# Reading an antibody interface, mutation by mutation

The target is a muconolactone isomerase domain-containing protein from a Chloroflexota bacterium, possibly a single domain of it: MRFLTTETLKAPPTAEVQALMPAELAKVKELTEQGLVSAFYIAADRSGAWMVWNVDSQAALEELHNTLPLHPYLNSEITVLAEEM

The starting binder is an antibody Fv with heavy and light variable domains: VH: DVQLQESGPSLVKPSQTLSLTCSVTGDPSLAPVVSWIRKFPGNRLEYMGYVSSDGSTYYNPSLKSRISITRDTSKNQYYLDLNSVTTEDTATYYCANGGREYWGQGTLVTVSA VL: DIVLTQSPATLSVTPGNSVSLSCRASQSIDEYLHWYQQKSHESPRLLIKFADELESGIPSRFSGSGSGTDFTLSINSVETEDFGMYFCQQLDSDPLTFGGGTKLEIK

Folding the sequences together gives this model.
């Protein structure tokens, strides 16, 4: 199945939040190399991001999303996508 | 899961350097930032600073020139050095991940002559 | 530095009753406040994130509310394992700061 997550950062850019960003990007790269994430876009002002996931279910998506280092600081909306056209 | 554990001496003399180790086991991706927090007698908590996996640091200005936080990523160990201690540095010292979801058990360090 | 003032300093309660703990910030911190519990001889435990989000594994009798400068931690039907210290912490500005704590004790 394909999912879109719409991510918005809900924490101010304190030193701690900024320090998590490199770890977040490394985790997204790992997921992309595994074929679990096929698209990743970041807003120019870094206020949000969009990810396309290729996973078996929404439950599987939520388990993987919970491994993101910034997960505690993100608001996420999940949209089920049609299969690729 | 990730586990954090503090280790080091329980007694330090004034003017010496307090040196502690935080050992991280389990999934290190859950602790890409390791921070140090201390709790004084009387239940006052102070955020001391952090080091990240890329070596960047932050230090509380109240500790400025006295503090150093470093890491050895090959050992998953993180180090706190606090120079020129006084009895006012007597506290329980904790390490935690950046989100403070995971804490070590804490180690009491007494600064006394 | 942002000062967080917790009140009351000590709160005595009979198990089964409900309580509210207060945290007040010296300036607006929006919703950027966490709550922690610390029992005797234990490490702090994260309870509530961002004023009102319950941390995974925390019982639903805990809840948080507030924004800006005034925040409340509520415990519905206090249980004997809930006694201990409660701390708030702001995440709005560096350095991160904690409140002075509220001790919850058996009446």

The site on the target comprises a loop (K10, A11, P12, T14), a helical stretch (A15 to A23) and a neighboring patch (P69, P72, Y73). Antibody residues are labeled heavy or light and numbered sequentially along each chain.

All structures and binding effects here are computed, not measured. Each mutant is built from and compared with the reference, the best design so far. The first reference is the starting antibody, which has no reliably modelled position on the target.

## Light 32 and the CDR3 loops

Carrying heavy G99H + light Y32H, the antibody is predicted to be a stronger binder than the reference. It now docks in a defined way. Heavy H99, in CDR-H3, rests against target P72 and Y73, while its backbone hydrogen-bonds to target E16. Light H32, in CDR-L1, lies on target A11 and P12 and hydrogen-bonds to the K10 backbone. Histidine offers both a flat face and polar nitrogens, which plausibly suits these spots, though neither mutation can claim the gain alone. This mutant becomes the reference.

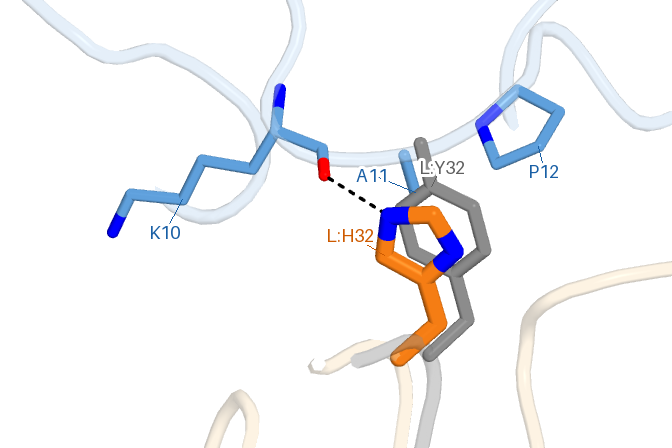
Light Y32H beside target K10, A11 and P12, with the old side chain gray, the new one orange and target residues blue. The close-ups each come from a single predicted structure, whose polar contacts are dashed; the description keeps to bonds found in a majority of the models.

Once light L91F + light D92Y is introduced, predicted binding weakens. Both original CDR-L3 residues only graze the target around P12 and T14, and the mutant has no dependable placement. Two aromatic rings may be too bulky here, so the reference stays.

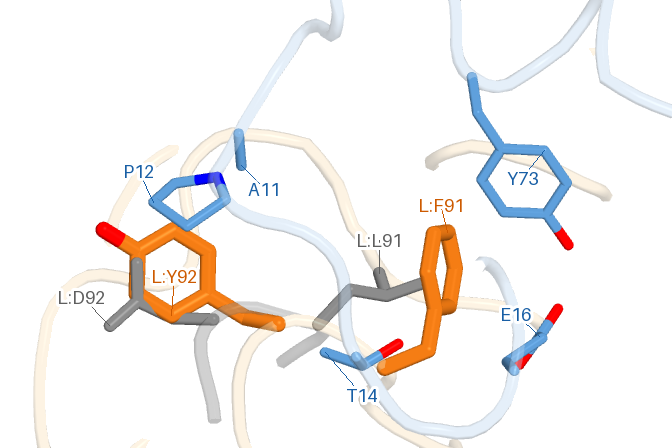
Light L91F + light D92Y near target A11, P12, T14, E16 and Y73.

If the antibody undergoes heavy D54S + light H32K, its complex is expected to form less readily. Heavy D54 only brushes target P22, whereas light H32 holds the K10 loop. The docking becomes uncertain, perhaps because lysine lacks the ring and brings positive charge near target K10. Neither mutation is kept.

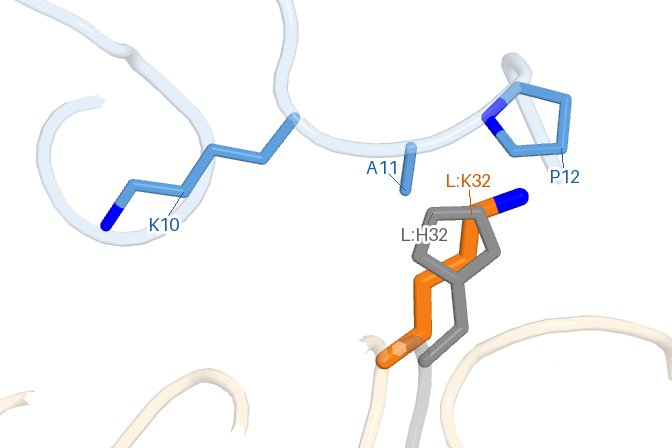
Light H32K beside target K10, A11 and P12.

## CDR-H2 and target A15

If heavy Y50N + light D94T is made, the antibody is predicted to bind worse. In the reference, both residues hydrogen-bond to the target A15 backbone; heavy Y50 also covers A15 and A19, and light D94 lies against T14. The mutant finds no trustworthy arrangement, possibly because both supports change at once, and is set aside.

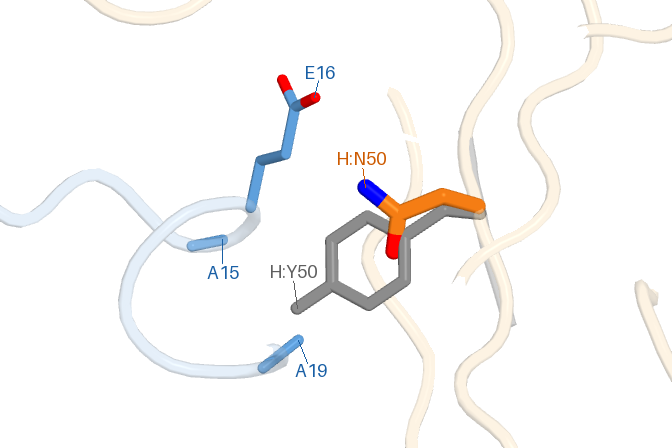
Heavy Y50N, laid onto the earlier design's pose, near target A15, E16 and A19.

Heavy Y58R + light D92T falls far below the reference in predicted binding. Heavy Y58 rests on target A15, while light D92 is peripheral, and the mutant cannot be placed with confidence. A flexible, charged arginine may cover an alanine less well than a ring does. The reference is unchanged.

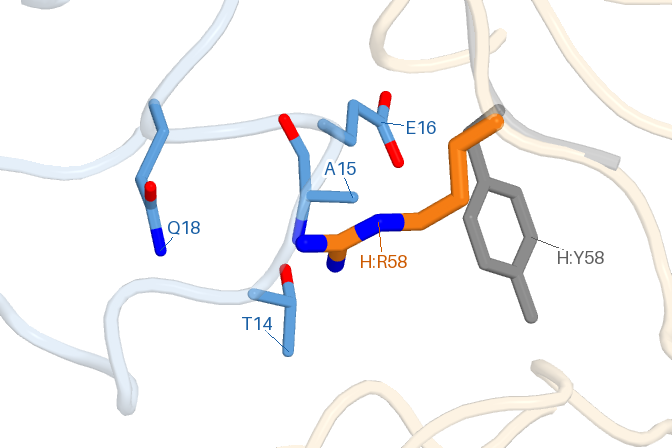
Heavy Y58R, laid onto the earlier design's pose, near target T14, A15, E16 and Q18.

## Around target K10 and E16

With heavy G98A + light H32L in place, the model has the antibody outbinding the reference. Heavy G98 hardly reaches the target, but alanine sits against E16 and L20, and heavy S35 and Y47 gain hydrogen bonds to E16. Light L32 keeps contact with target A11 while losing P12 and the K10 hydrogen bond. The heavy-chain gains may outweigh that loss. Both mutations enter the reference.

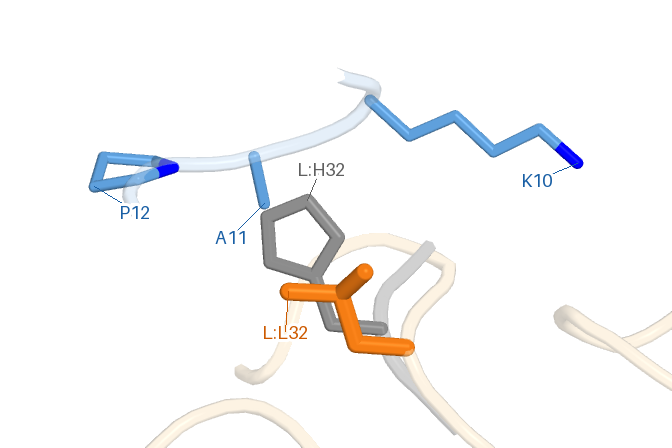
Light H32L beside target K10, A11 and P12.

Carrying heavy D54N + light F50Y, the antibody is predicted to be a far weaker binder. Heavy D54 is marginal, but light F50, in CDR-L2, nestles against target K10, P72 and Y73. The mutant has no settled docking. An added hydroxyl may be awkward in that niche, and the pair is dropped.

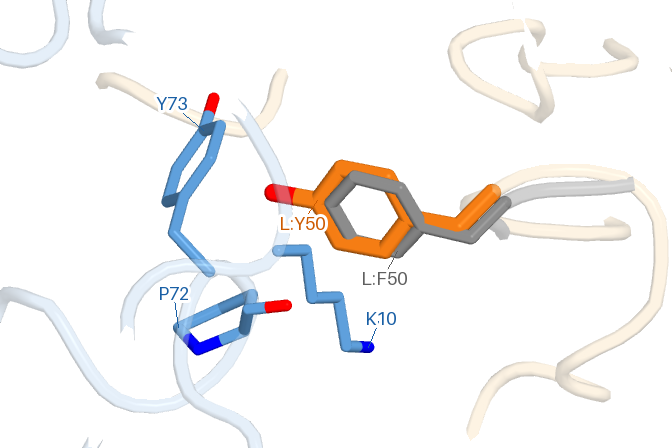
Light F50Y, laid onto the earlier design's pose, near target K10, P72 and Y73.

Once heavy Y58A + heavy R100T is introduced, expected binding becomes much weaker. Alanine removes the ring over target A15, and threonine cannot replace the salt bridge from heavy R100 to target E16. Either loss could explain why no convincing complex emerges. Both original residues stay.

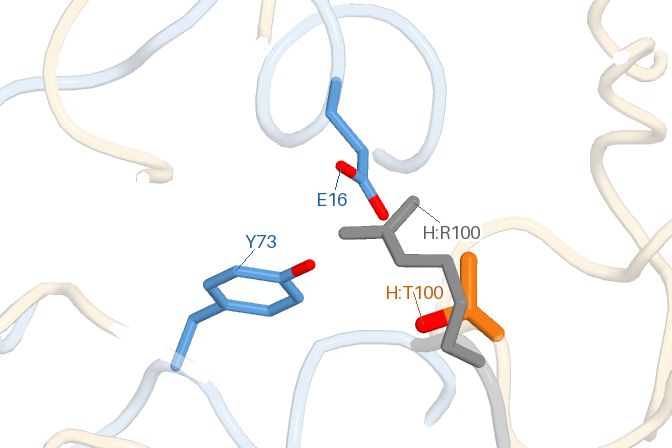
Heavy R100T near target E16 and Y73.

If the antibody undergoes light E31A + light L32H, its complex is predicted to form more readily. Light 31 makes no lasting target contact with either side chain. The restored histidine regains target P12 and the hydrogen bond to the K10 backbone, making it the likelier contributor. This mutant is the new reference.

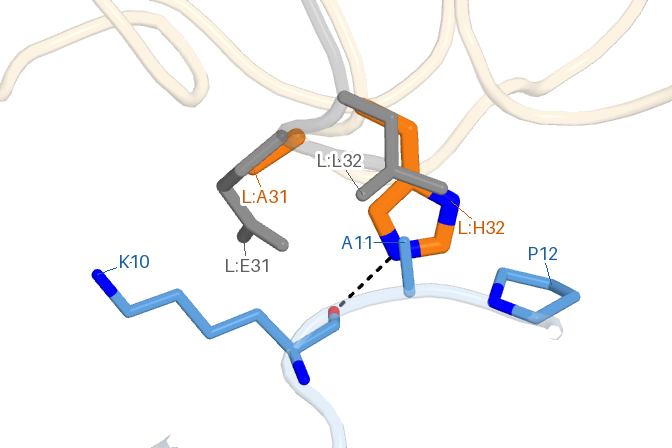
Light L32H + light E31A near target K10, A11 and P12.

## The target helix and its approach

If heavy Y50L is made, the antibody is predicted to bind far better. Leucine keeps contact with target A15, E16 and A19, although it gives up the hydrogen bond to the A15 backbone, and heavy S35 and Y47 lose theirs to E16. In exchange, heavy S52 meets target A19 and hydrogen-bonds to its backbone, and heavy D54 settles against P22. A smaller nonpolar side chain seems to let CDR-H2 sit closer along the helix, so fit can matter more than preserving every hydrogen bond. Leucine joins the reference.

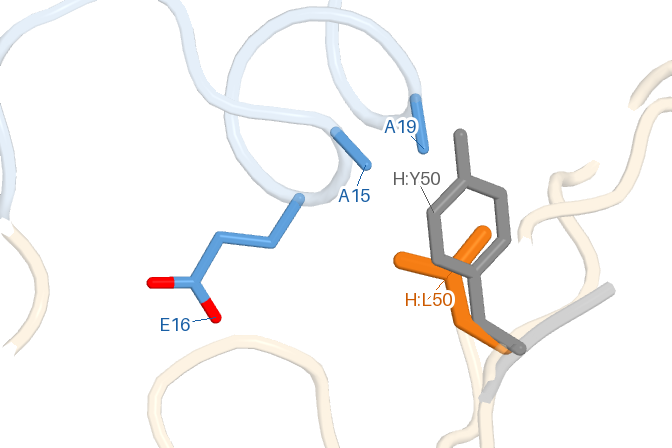
Heavy Y50L against target A15, E16 and A19.

Heavy D54N + light L91P substantially underperforms the reference in predicted binding. Heavy N54 still meets target P22, but light P91 retains only a faint touch on T14, where leucine skimmed A11, P12, E16 and Y73 as well. Heavy L50 also loses target A19. Proline may distort CDR-L3, though the lost charge at heavy 54 could matter too. The pair is discarded.

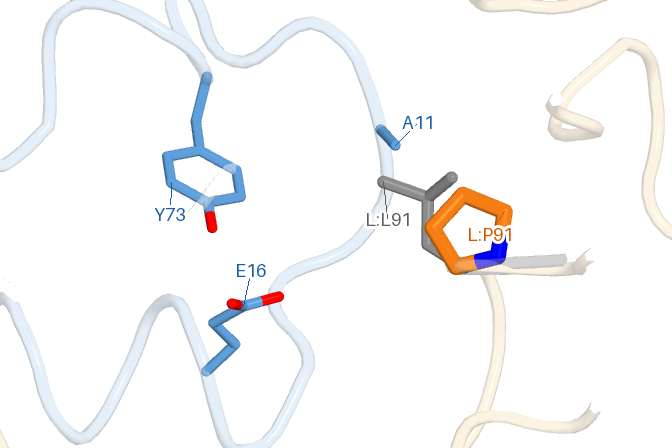
Light L91P near target A11, E16 and Y73.

With heavy S52Y + light D94E in place, modelled binding falls far short of the reference. Light E94 preserves the contacts of aspartate. Heavy Y52 spreads over target A15, Q18 and A19 but loses the backbone hydrogen bond, while heavy L50 leaves A15 and heavy D54 leaves P22. The large ring may prop CDR-H2 away from the helix. Neither mutation is retained.

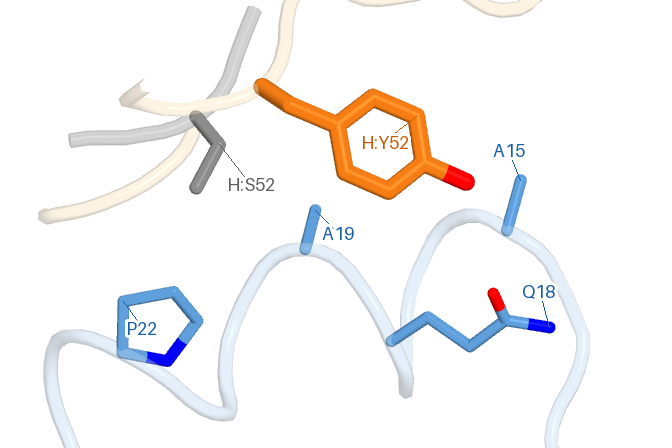
Heavy S52Y beside target A15, Q18, A19 and P22.

Carrying light D94S, the antibody is expected to be a much weaker binder. Aspartate lies against target T14 and A15 and hydrogen-bonds to the A15 backbone; serine only brushes A15. Heavy L50, heavy S52 and light F50 also lose contacts, and new ones to target E16 do not compensate. A carboxylate suits the exposed backbone NH groups at the start of a helix, which may make this an anchor. Aspartate stays.

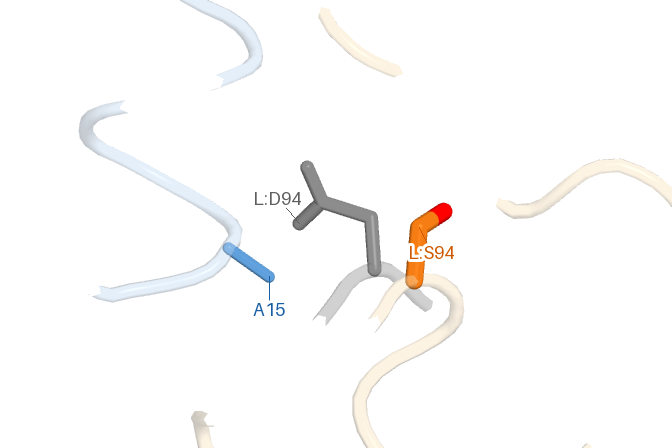
Light D94S near target A15, with the old binder laid onto the new pose.

## The target K10 loop and the P72–Y73 patch

Once light F50Y + light L96F is introduced, predicted binding drops sharply. Light Y50 keeps target K10 and Y73, and light F96 presses on T14 and E16, where leucine only grazed E16. Heavy S52 loses its hydrogen bond to target A19. Crowding is possible, but these contacts do not clearly explain so large a drop. The reference stands.

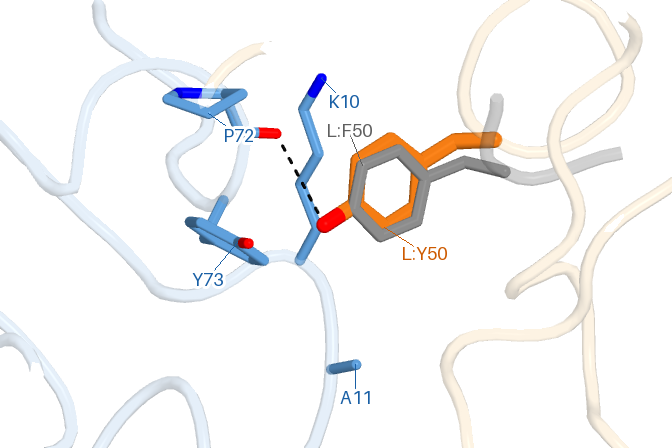
Light F50Y beside target K10, A11, P72 and Y73.

If the antibody undergoes light H32L alone, its complex is predicted to form far less readily. Leucine again keeps target A11 but loses P12 and the K10 hydrogen bond, and a new contact from heavy A98 to target E16 does not make up for it. This isolates the value of histidine, which is kept, and suggests that the earlier gain with leucine came from heavy G98A.

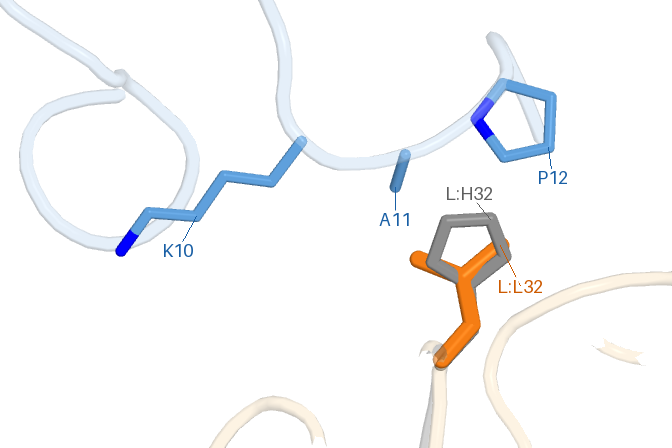
Light H32L beside target K10, A11 and P12.

If light H32N + light F50L is made, the antibody is expected to bind much worse. Light N32, although polar, holds only target A11, and light L50 keeps K10 but loses Y73. Heavy L50 also slips off target A15. Gains elsewhere, including a hydrogen bond from heavy H99 to the target P69 backbone, apparently cannot replace the two rings. Both mutations are dropped.

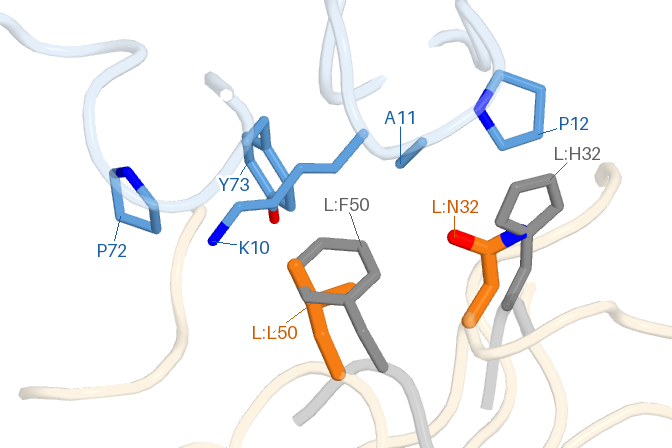
Light F50L + light H32N near target K10, A11, P12, P72 and Y73.

Heavy D54S + heavy H99G lands far behind the reference in predicted binding. Heavy S54 lets go of target P22, and heavy G99 scarcely reaches P72 and Y73. The antibody shifts, taking heavy P32 off target A23 and heavy L50 off A15 and A19. Shortening both side chains probably removes supports that hold its orientation, and the reference remains.

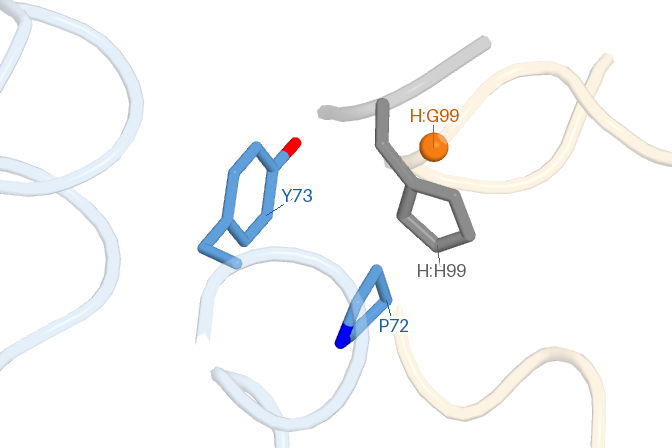
Heavy H99G near target P72 and Y73.

## What this target wants

The best design carries heavy Y50L + G98A + G99H and light E31A + Y32H. It has a confidently modelled interface and is predicted to bind far better than the start.

Its sequence is: VH: DVQLQESGPSLVKPSQTLSLTCSVTGDPSLAPVVSWIRKFPGNRLEYMGLVSSDGSTYYNPSLKSRISITRDTSKNQYYLDLNSVTTEDTATYYCANAHREYWGQGTLVTVSA VL: DIVLTQSPATLSVTPGNSVSLSCRASQSIDAHLHWYQQKSHESPRLLIKFADELESGIPSRFSGSGSGTDFTLSINSVETEDFGMYFCQQLDSDPLTFGGGTKLEIK

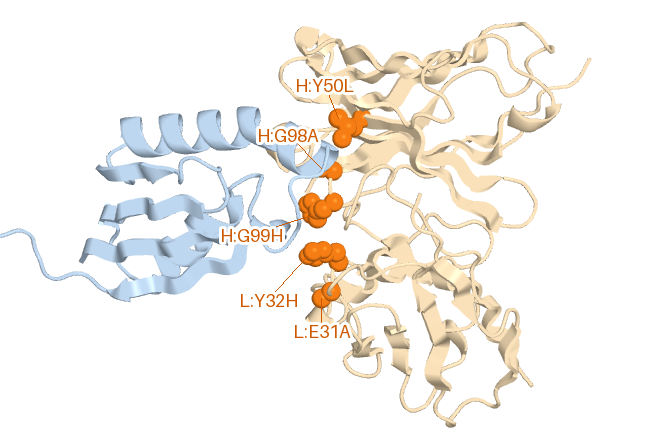
The final complex, with the target pale blue, the binder pale orange and side chains that differ from the start as orange spheres.

Along the target helix, the predictions favor compact, mostly nonpolar side chains. Leucine at heavy 50 covers A15, E16 and A19, heavy V33 meets A19 and L20, and heavy A98 and P32 meet L20 and A23. A small serine at heavy 52 reaches the A19 backbone, with heavy Y58 on A15 and heavy D54 on P22.

On the flanks, they favor rings: histidine at light 32 for the target K10–P12 loop, histidine at heavy 99 for P72 and Y73, and phenylalanine at light 50 for K10 and Y73. Charged residues complete the modelled interface, with light D94 at the target A15 backbone and salt bridges from heavy R100 to target E16 and from light E53 to target K10.

Single mutants argue most clearly against tyrosine at heavy 50, leucine at light 32 and serine at light 94. Paired mutants suggest, less certainly, avoiding extra bulk at heavy 52 or in CDR-L3, proline at light 91, and replacement of light F50 or heavy D54, Y58, H99 or R100.